Reshaping a nanobody against alpha-IPM isomerase

The target was alpha-IPM isomerase from Alphaproteobacteria, or possibly one domain of it: MTRILARGVIRAFGDDVNTDYIVPSRRKKETIDPERLRHFMFEDIEPDFFASLTDSTILCAGTNFGCGSAMEVAVTVPISAGVRAVVARSFARTYQRNAINNGLLTLKADTSALPANEEARIVEDAGEILVEAASGVTVRCDPMPEFVIDMIRHGGLLEYLKAHGRFPEQRA

The starting binder was a nanobody: EVQLVESGGGLVQPGRSLTLSCAASGFNWQPLLAGWYRQAPGKQRELVAAIANSQRFIADSVKGRFTISRDNAKNSIYLQMNSLRPEDTALYYCAATPSSGYGRYWGQGTQVTVSS

Folding the sequences together gives this model.
Amino acid sequence: MTRILARGVIRAFGDDVNTDYIVPSRRKKETIDPERLRHFMFEDIEPDFFASLTDSTILCAGTNFGCGSAMEVAVTVPISAGVRAVVARSFARTYQRNAINNGLLTLKADTSALPANEEARIVEDAGEILVEAASGVTVRCDPMPEFVIDMIRHGGLLEYLKAHGRFPEQRA
Amino acid sequence: EVQLVESGGGLVQPGRSLTLSCAASGFNWQPLLAGWYRQAPGKQRELVAAIANSQRFIADSVKGRFTISRDNAKNSIYLQMNSLRPEDTALYYCAATPSSGYGRYWGQGTQVTVSS
């Protein structure tokens, strides 16, 4: 049975998207509230980026997304802004862990074919994860353990643990 | 290979405190999730506390009394158990899920006995 993991309009970035680009460090000195910080998300790359977003967004990027200083707000701010997933060629390890723990879907794929500014959906069926753009472009993502998908669908680690009272089970 | 070794258990009086330690050996001690389970005689094993990056989970049965912390330099996690009660008597196990998300590591367990 096919499951929809996320929907949104694709917004594209390049390689080495640093956490300071996601949330400028100067803005963190003023507040730590993601609902306030989201207005400044990516502002050094694209002024008024948050104002340009629709209800749901899928970020698309190259290598090393989330590099730089480990900041939890670099995950929680995109979530607050309506980012439902990030699809990138690779992630900084600490960023990916923060994303999983906060319920932000992070998927590795060859993003070169994904069209910017199109509606897309991310679907899962029998362990295969695909990004399907409205134009018909389809990109296969690297596999993800079922329990990681379950954590994300629960809204992250804490919500998963509150609901289940145990570590996620893993299939061999 | 990763091995988890618990220590710090023992016999204590009600109302006292204990700190359990779980040291990890091996390369790449960067678990996705690590924490403590306990199993009392005749009961199912239950999750007591967990830590992942900056987030911490504490089970309702021990909330306000137990805390969990992590020391990356020592590859260790700790369970601070305050205001211990006889119902906290159990074998306490350290557990971790690797960063790959596949597999789970368990320690051998350390006994905590709370009695007068």
């Amino acid at each position: 049975m096919t499951r929809i993991l996320a929907r949104g309009v694709i917004r594209a970035f390049g390689d080495d998207v640093n956490t300071d680009y996601i949330v400028p460090s100067r803005r963190k000195k003023e507040t730590i509230d993601p609902e306030r910080l989201r207005h400044f998300m990516f502002e050094d790359i694209e002024p008024d980026f948050f104002a340009s977003l629709t209800d749901s967004t899928i970020l698309c990027a190259g290598t090393n997304f989330g590099c730089g200083s480990a900041m939890e707000v670099a995950v929680t701010v995109p979530i607050s802004a309506g980012v439902r997933a990030v699809v990138a060629r690779s992630f900084a390890r600490t960023y990916q862990r923060n994303a999983i723990n906060n319920g932000l879907l992070t998927l590795k794929a060859d993003t070169s074919a994904l069209p910017a500014n199109e509606e897309a959906r991310i679907v899962e069926d029998a362990g295969e994860i695909l990004v399907e753009a409205a134009s018909g472009v389809t990109v296969r993502c690297d596999p993800m353990p079922e329990f990681v998908i379950d954590m994300i669908r629960h809204g992250g680690l804490l919500e998963y643990l509150k609901a289940h009272g145990r570590f996620p089970e893993q299939r061999a | 290979e990763v091995q988890l070794v618990e220590s710090g258990g023992g016999l204590v009086q009600p109302g006292r405190s204990l700190t359990l330690s779980c040291a990890a050996s091996g390369f790449n001690w960067q678990p996705l999730l690590a924490g403590w389970y306990r199993q009392a005689p005749g009961k199912q094993r239950e999750l007591v506390a967990a830590i992942a990056n900056s987030q911490r989970f504490i089970a309702d049965s021990v909330k306000g009394r137990f805390t969990i912390s992590r020391d990356n330099a020592k590859n260790s996690i700790y369970l601070q158990m305050n205001s211990l009660r006889p119902e906290d008597t159990a074998l306490y196990y350290c557990a971790a899920t690797p960063s790959s998300g596949y597999g789970r590591y368990w320690g051998q367990g350390t006994q905590v006995t709370v009695s007068s």

The site combined a hydrophobic patch (target F147, M151, L157, L158, L161 and the loop residues F167 and P168) with polar helical positions (target E72, R93, R97, N98, N101 and N102). All structures and binding outcomes here were computed, and none came from an assay. Residues are numbered sequentially along each chain, not by an antibody scheme.

The first variant carried A50V, A52Y and G101R. In the binder's CDR2, A50 had rested on target F167 and A52 on L157, while G101 in CDR3 had grazed target P145, F147 and Q170. So altered, the binder was predicted to bind less readily. No reliable pose emerged, so crowding by the larger side chains was only a guess. The start remained the running best.

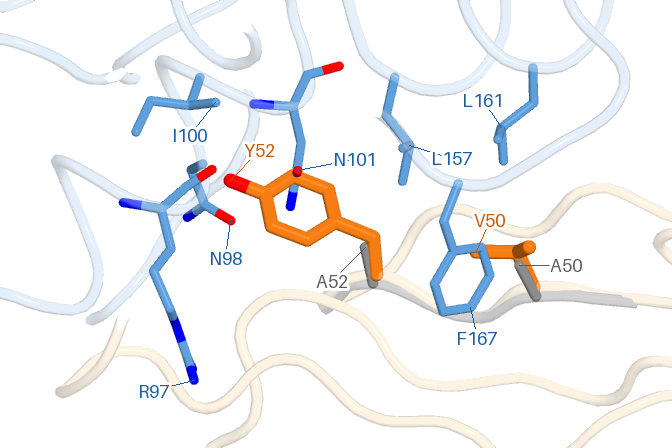
A52Y and A50V laid onto the earlier pose near target L157 and F167, with old side chains gray, new ones orange and target residues blue. Each close-up shows one of several predicted models, with close polar atoms joined by dashes; only those that persist from model to model count as bonds in the text.

Next came F57V and G101T. The CDR2 ring of F57 had lain against target L161 and K162, whereas G101 had made only glancing contact. The prediction was worse binding, and the pair was dropped. No dependable pose showed why, though valine may have been too short to replace the ring.

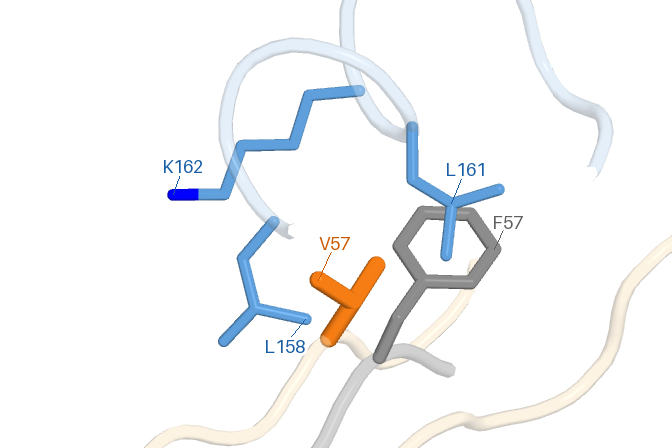
F57V beside target L158, L161 and K162.

F57V was then combined with L33A and Q55G. L33 in CDR1 had touched target L157 and F167, and Q55 in CDR2 had met target L158 and hydrogen-bonded to E72, N102 and the N101 backbone. This variant was computed to perform worse than the running best. It could not be placed with confidence, perhaps because three contacting side chains shrank together.

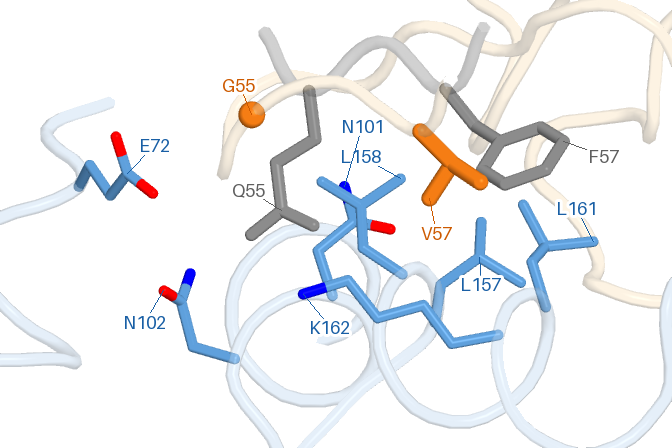
F57V and Q55G near target E72, N102, L158 and L161.

The single swap A52I enlarged the alanine resting on target L157. No net effect on predicted binding followed, and the swap was not kept. Isoleucine met the same leucine, while binder Q55 lost its hydrogen bond to target N102, so a small gain and loss may have cancelled.

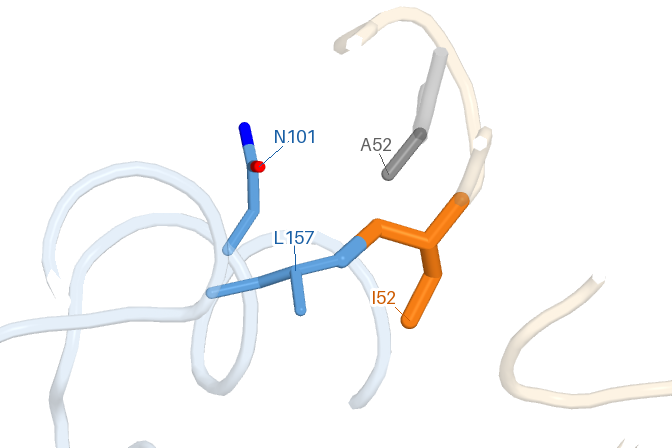
A52I beside target N101 and L157.

Y102K and R104L both changed CDR3. Y102 had leaned on target P145, and R104 had lain against target F167 while hydrogen-bonding to the backbone of F167 and P168. With these swaps, the binder was expected to bind more avidly, and it became the running best. K102 had no lasting partner, but L104 contacted target F167 and E169. A nonpolar side chain plausibly suited this loop, though neither swap was tested alone.

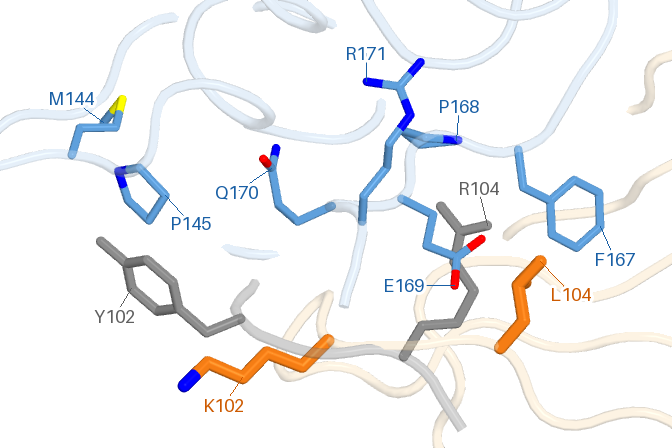
R104L and Y102K near target P145, F167, P168 and E169.

L33Y and A95W placed aromatic rings in CDR1 and CDR3. L33 had touched target L157, F167 and P168, and A95 had also met F167. The modelled binder now bound far less readily, and both swaps were discarded. There was no trustworthy pose, but the space around target F167 may have been too tight for the added bulk.

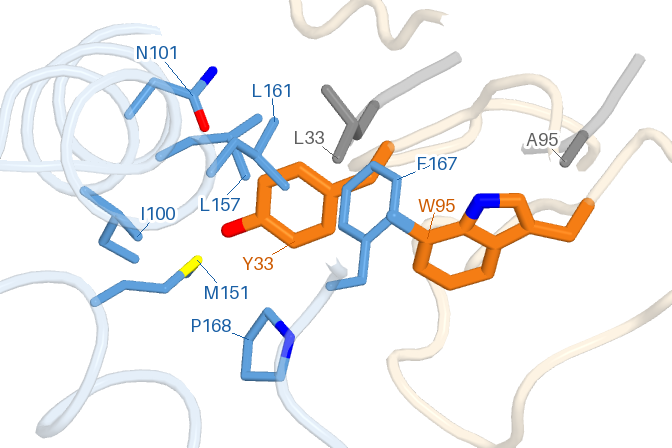
L33Y and A95W around target L157, F167 and P168.

Another variant joined G35F, R56H and L104F. G35 in CDR1 had skimmed target F167, R56 in CDR2 had skimmed target L158, and L104 had contacted target F167 and E169. Together the swaps made predicted binding much worse, and the running best stood. Overfilling near target F167 was again possible, with no firm pose to confirm it.

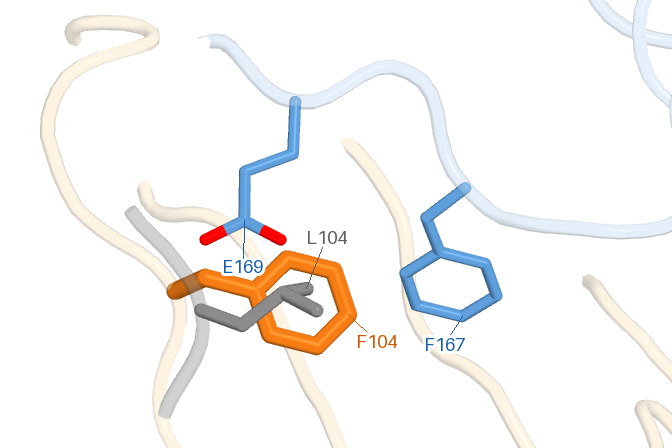
L104F laid onto the earlier pose beside target F167 and E169.

F57V returned with G103R, removing the ring from target L161 and K162 and replacing a CDR3 glycine that had no regular partner. In the predictions, this variant fell far below the running best. Its placement was uncertain, but the recurrence of F57V among the losses suggested that the ring mattered.

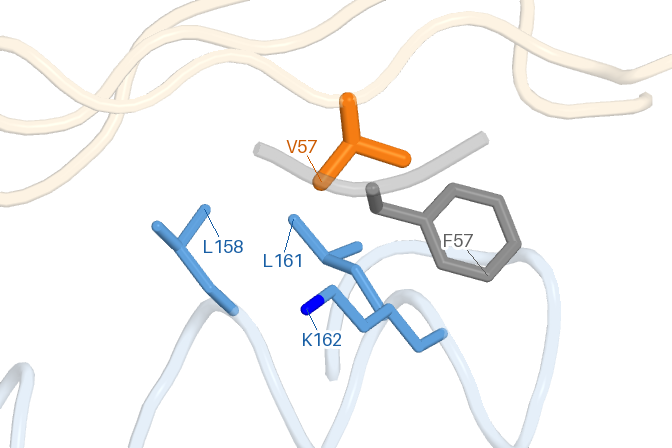
F57V against target L158, L161 and K162.

L33A was next tried with T97F and S100D. L33 had covered target L157, F167 and P168, while in CDR3, T97 had only brushed target F167 and P168, and S100 had brushed F147. Predicted binding improved, and all three swaps were carried forward. F97 lay against target F147, F167 and P168, A33 still met F167, and binder L32 reached target M151. D100 had no stable contact. The smaller residue at binder position 33 may have made room for the new ring.

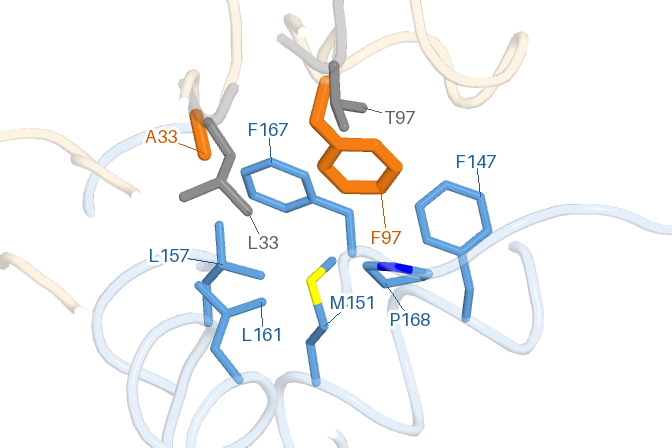
T97F and L33A among target F147, L157, F167 and P168.

L32V, N53S and F57G shortened three side chains. L32 in CDR1 had touched target R97, I100 and M151, N53 in CDR2 had hydrogen-bonded to target N98, and F57 had spanned target L158, L161 and K162. With these swaps, far less avid binding was expected, and none was kept. Lost packing and hydrogen bonding were plausible causes, but no reliable pose was available to check.

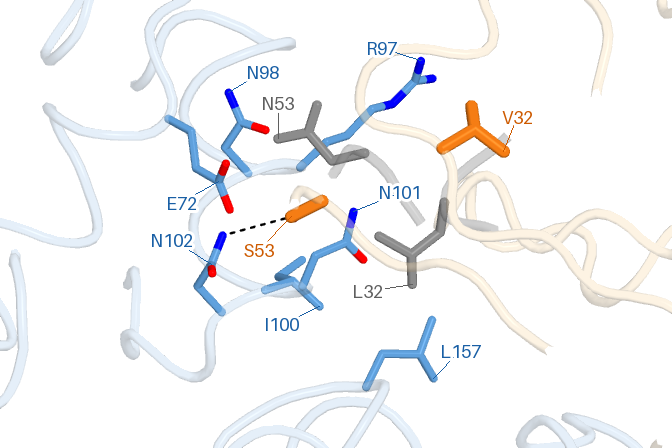
L32V and N53S near target R97, N98 and I100.

A52I was then paired with P31S. P31 in CDR1 had lacked a steady partner, and A52 by now only grazed target N101 and L157. This binder was predicted to bind more readily and became the running best. S31 met target T94 and hydrogen-bonded to R97, while I52 settled against target L157 and L158. Binder N53 gained contact with target E72, binder F97 reached target L157, and the binder's P98 backbone bonded to target R97. Meanwhile, binder L32 left target I100 and M151, and binder A33 left target F167. Since A52I alone had been neutral, the gain probably depended on P31S or on the swaps adopted in between.

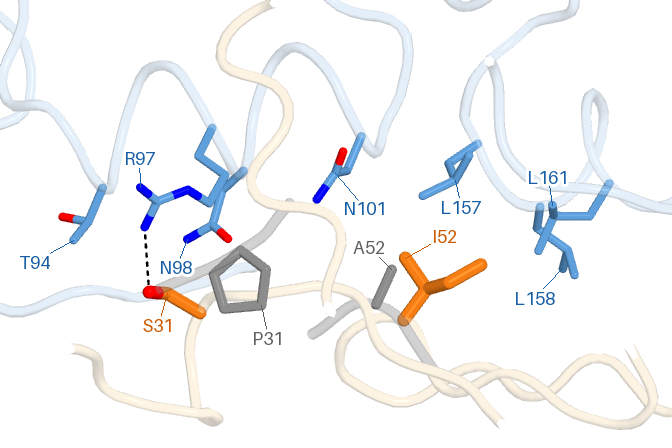
A52I and P31S near target T94, R97, L157 and L158.

G101T was tested alone, replacing a glycine whose backbone had hydrogen-bonded to target Q170. The swap made computed binding better and was retained. T101 itself only skimmed target R93 and F147, but binder D100 gained a salt bridge to target R93 and contact with R97, and binder I52 reached target N101. Threonine is less flexible than glycine and may have steadied CDR3 with the aspartate facing the arginines. Its earlier pairing with F57V, in a different background, had given no sign of this.

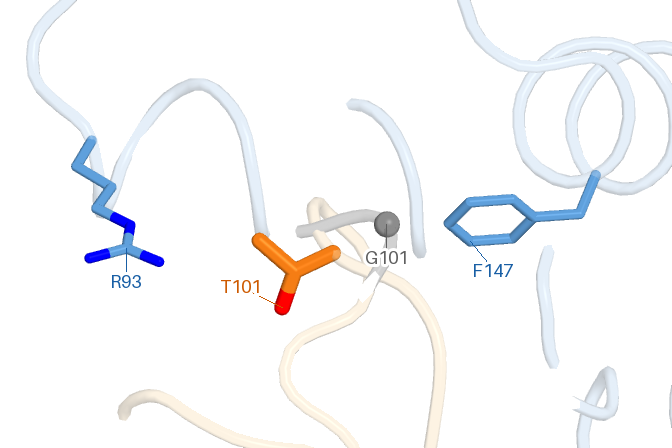
G101T beside target R93 and F147.

S99H, K102M and L104I followed in CDR3. S99 had hydrogen-bonded to target N101, K102 had touched target F147 near the like-charged R171, and L104 had rested on target F167. The variant was predicted to perform worse than the running best. H99 met target R97 instead, M102 and I104 made only faint contacts, binder L47 lost target F167, and binder D100 no longer packed against target R97. These losses probably outweighed any relief of charge repulsion.

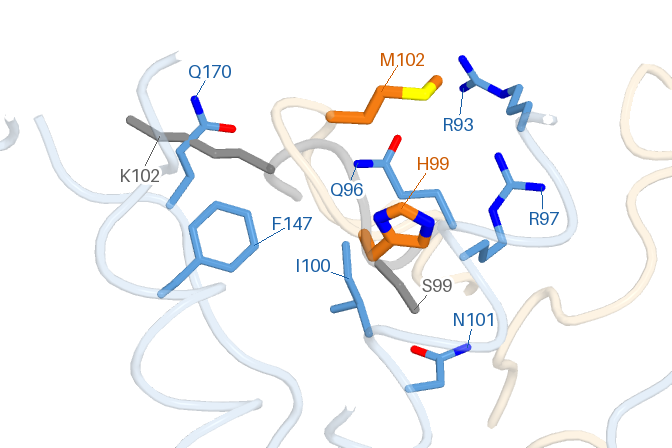
S99H and K102M near target R97, N101, F147 and Q170.

Q55G and F57V were combined with F97Y. Q55 had touched target L158, F57 had spanned target L158, L161 and K162, and F97 had nestled among target F147, M151, L157, F167 and P168. A large drop in predicted binding followed, and the swaps were dropped. G55 scarcely reached target L158, V57 kept only L161, and Y97 kept only L157 and F167. Binder I52 also lost target N101, and binder N53 lost E72 and N98. The hydroxyl may have suited the hydrophobic patch poorly, but the trimmed CDR2 could equally have been responsible.

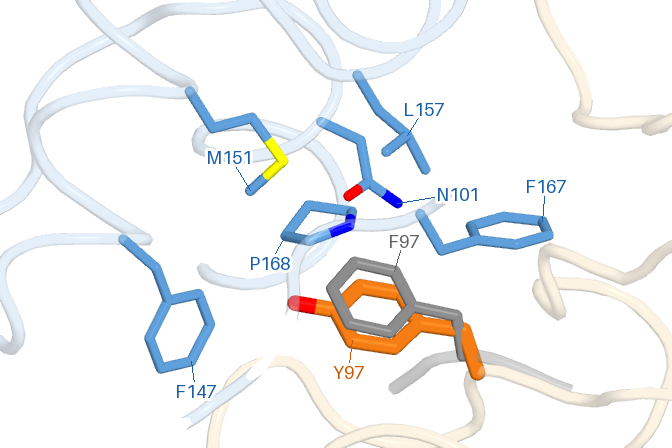
F97Y among target F147, M151, L157, F167 and P168.

S99M, T101Y and G103Y added bulk to CDR3. S99 had bonded to target N101, T101 had brushed target R93 and F147, and G103 had brushed target Q170. With these swaps, the binder was expected to bind much less avidly than the running best. M99 met target R97, and binder L104 gained target E169, but neither tyrosine found a lasting partner. The binder lost its P98 bond to target R97, its D100 salt bridge to R93 and its K102 contact with F147, suggesting that the loop had shifted.

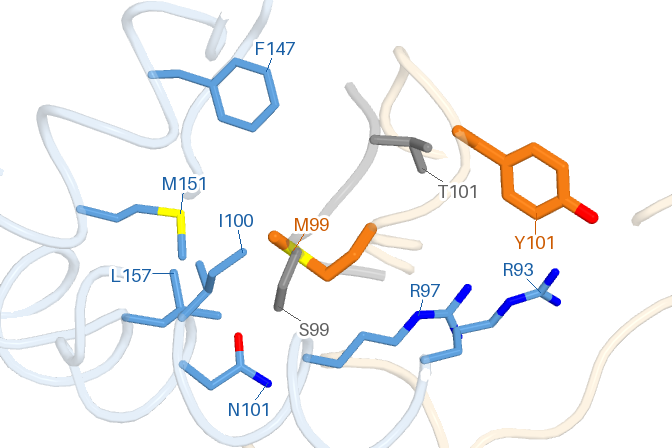
S99M and T101Y near target R93, R97, N101 and F147.

The best design overall carried P31S, L33A, A52I, T97F, S100D, G101T, Y102K and R104L. It had a confidently modelled interface and was predicted to bind far better than the start.

Its sequence was: EVQLVESGGGLVQPGRSLTLSCAASGFNWQSLAAGWYRQAPGKQRELVAAIINSQRFIADSVKGRFTISRDNAKNSIYLQMNSLRPEDTALYYCAAFPSDTKGLYWGQGTQVTVSS

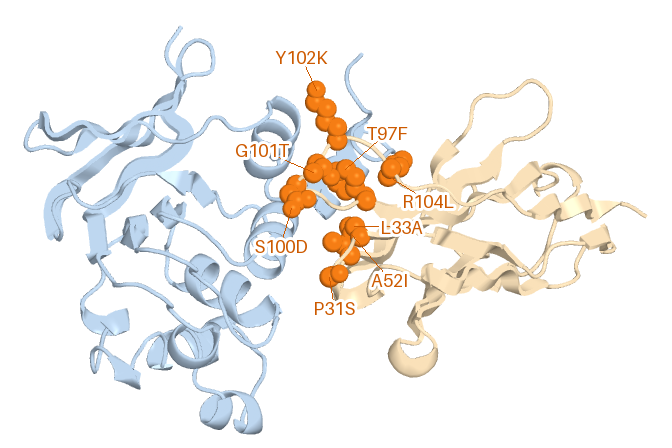
The final complex, with the target pale blue, the binder pale orange and the side chains that differ from the start as orange spheres.

The predictions favored a binder that covered the target's hydrophobic patch with nonpolar side chains: F97 among target F147, M151, L157, F167 and P168, I52 on target L157 and L158, and F57 along target L158, L161 and K162. Binder Y37, L47, A50 and L104 surrounded target F167, with Y37 also bonding to its backbone. On the polar side, they favored short hydrogen-bonding groups, with binder N53, S54 and S99 meeting target N98, E72 and N101 respectively. They also favored an acidic D100 facing target R93 and R97, apparently supported by binder T101.

The changes to avoid were all inferred from combined swaps. Predicted binding fell whenever binder F57 was shortened, binder S99 gave way to a larger residue, or large rings were placed at binder positions 33, 35, 52 or 95.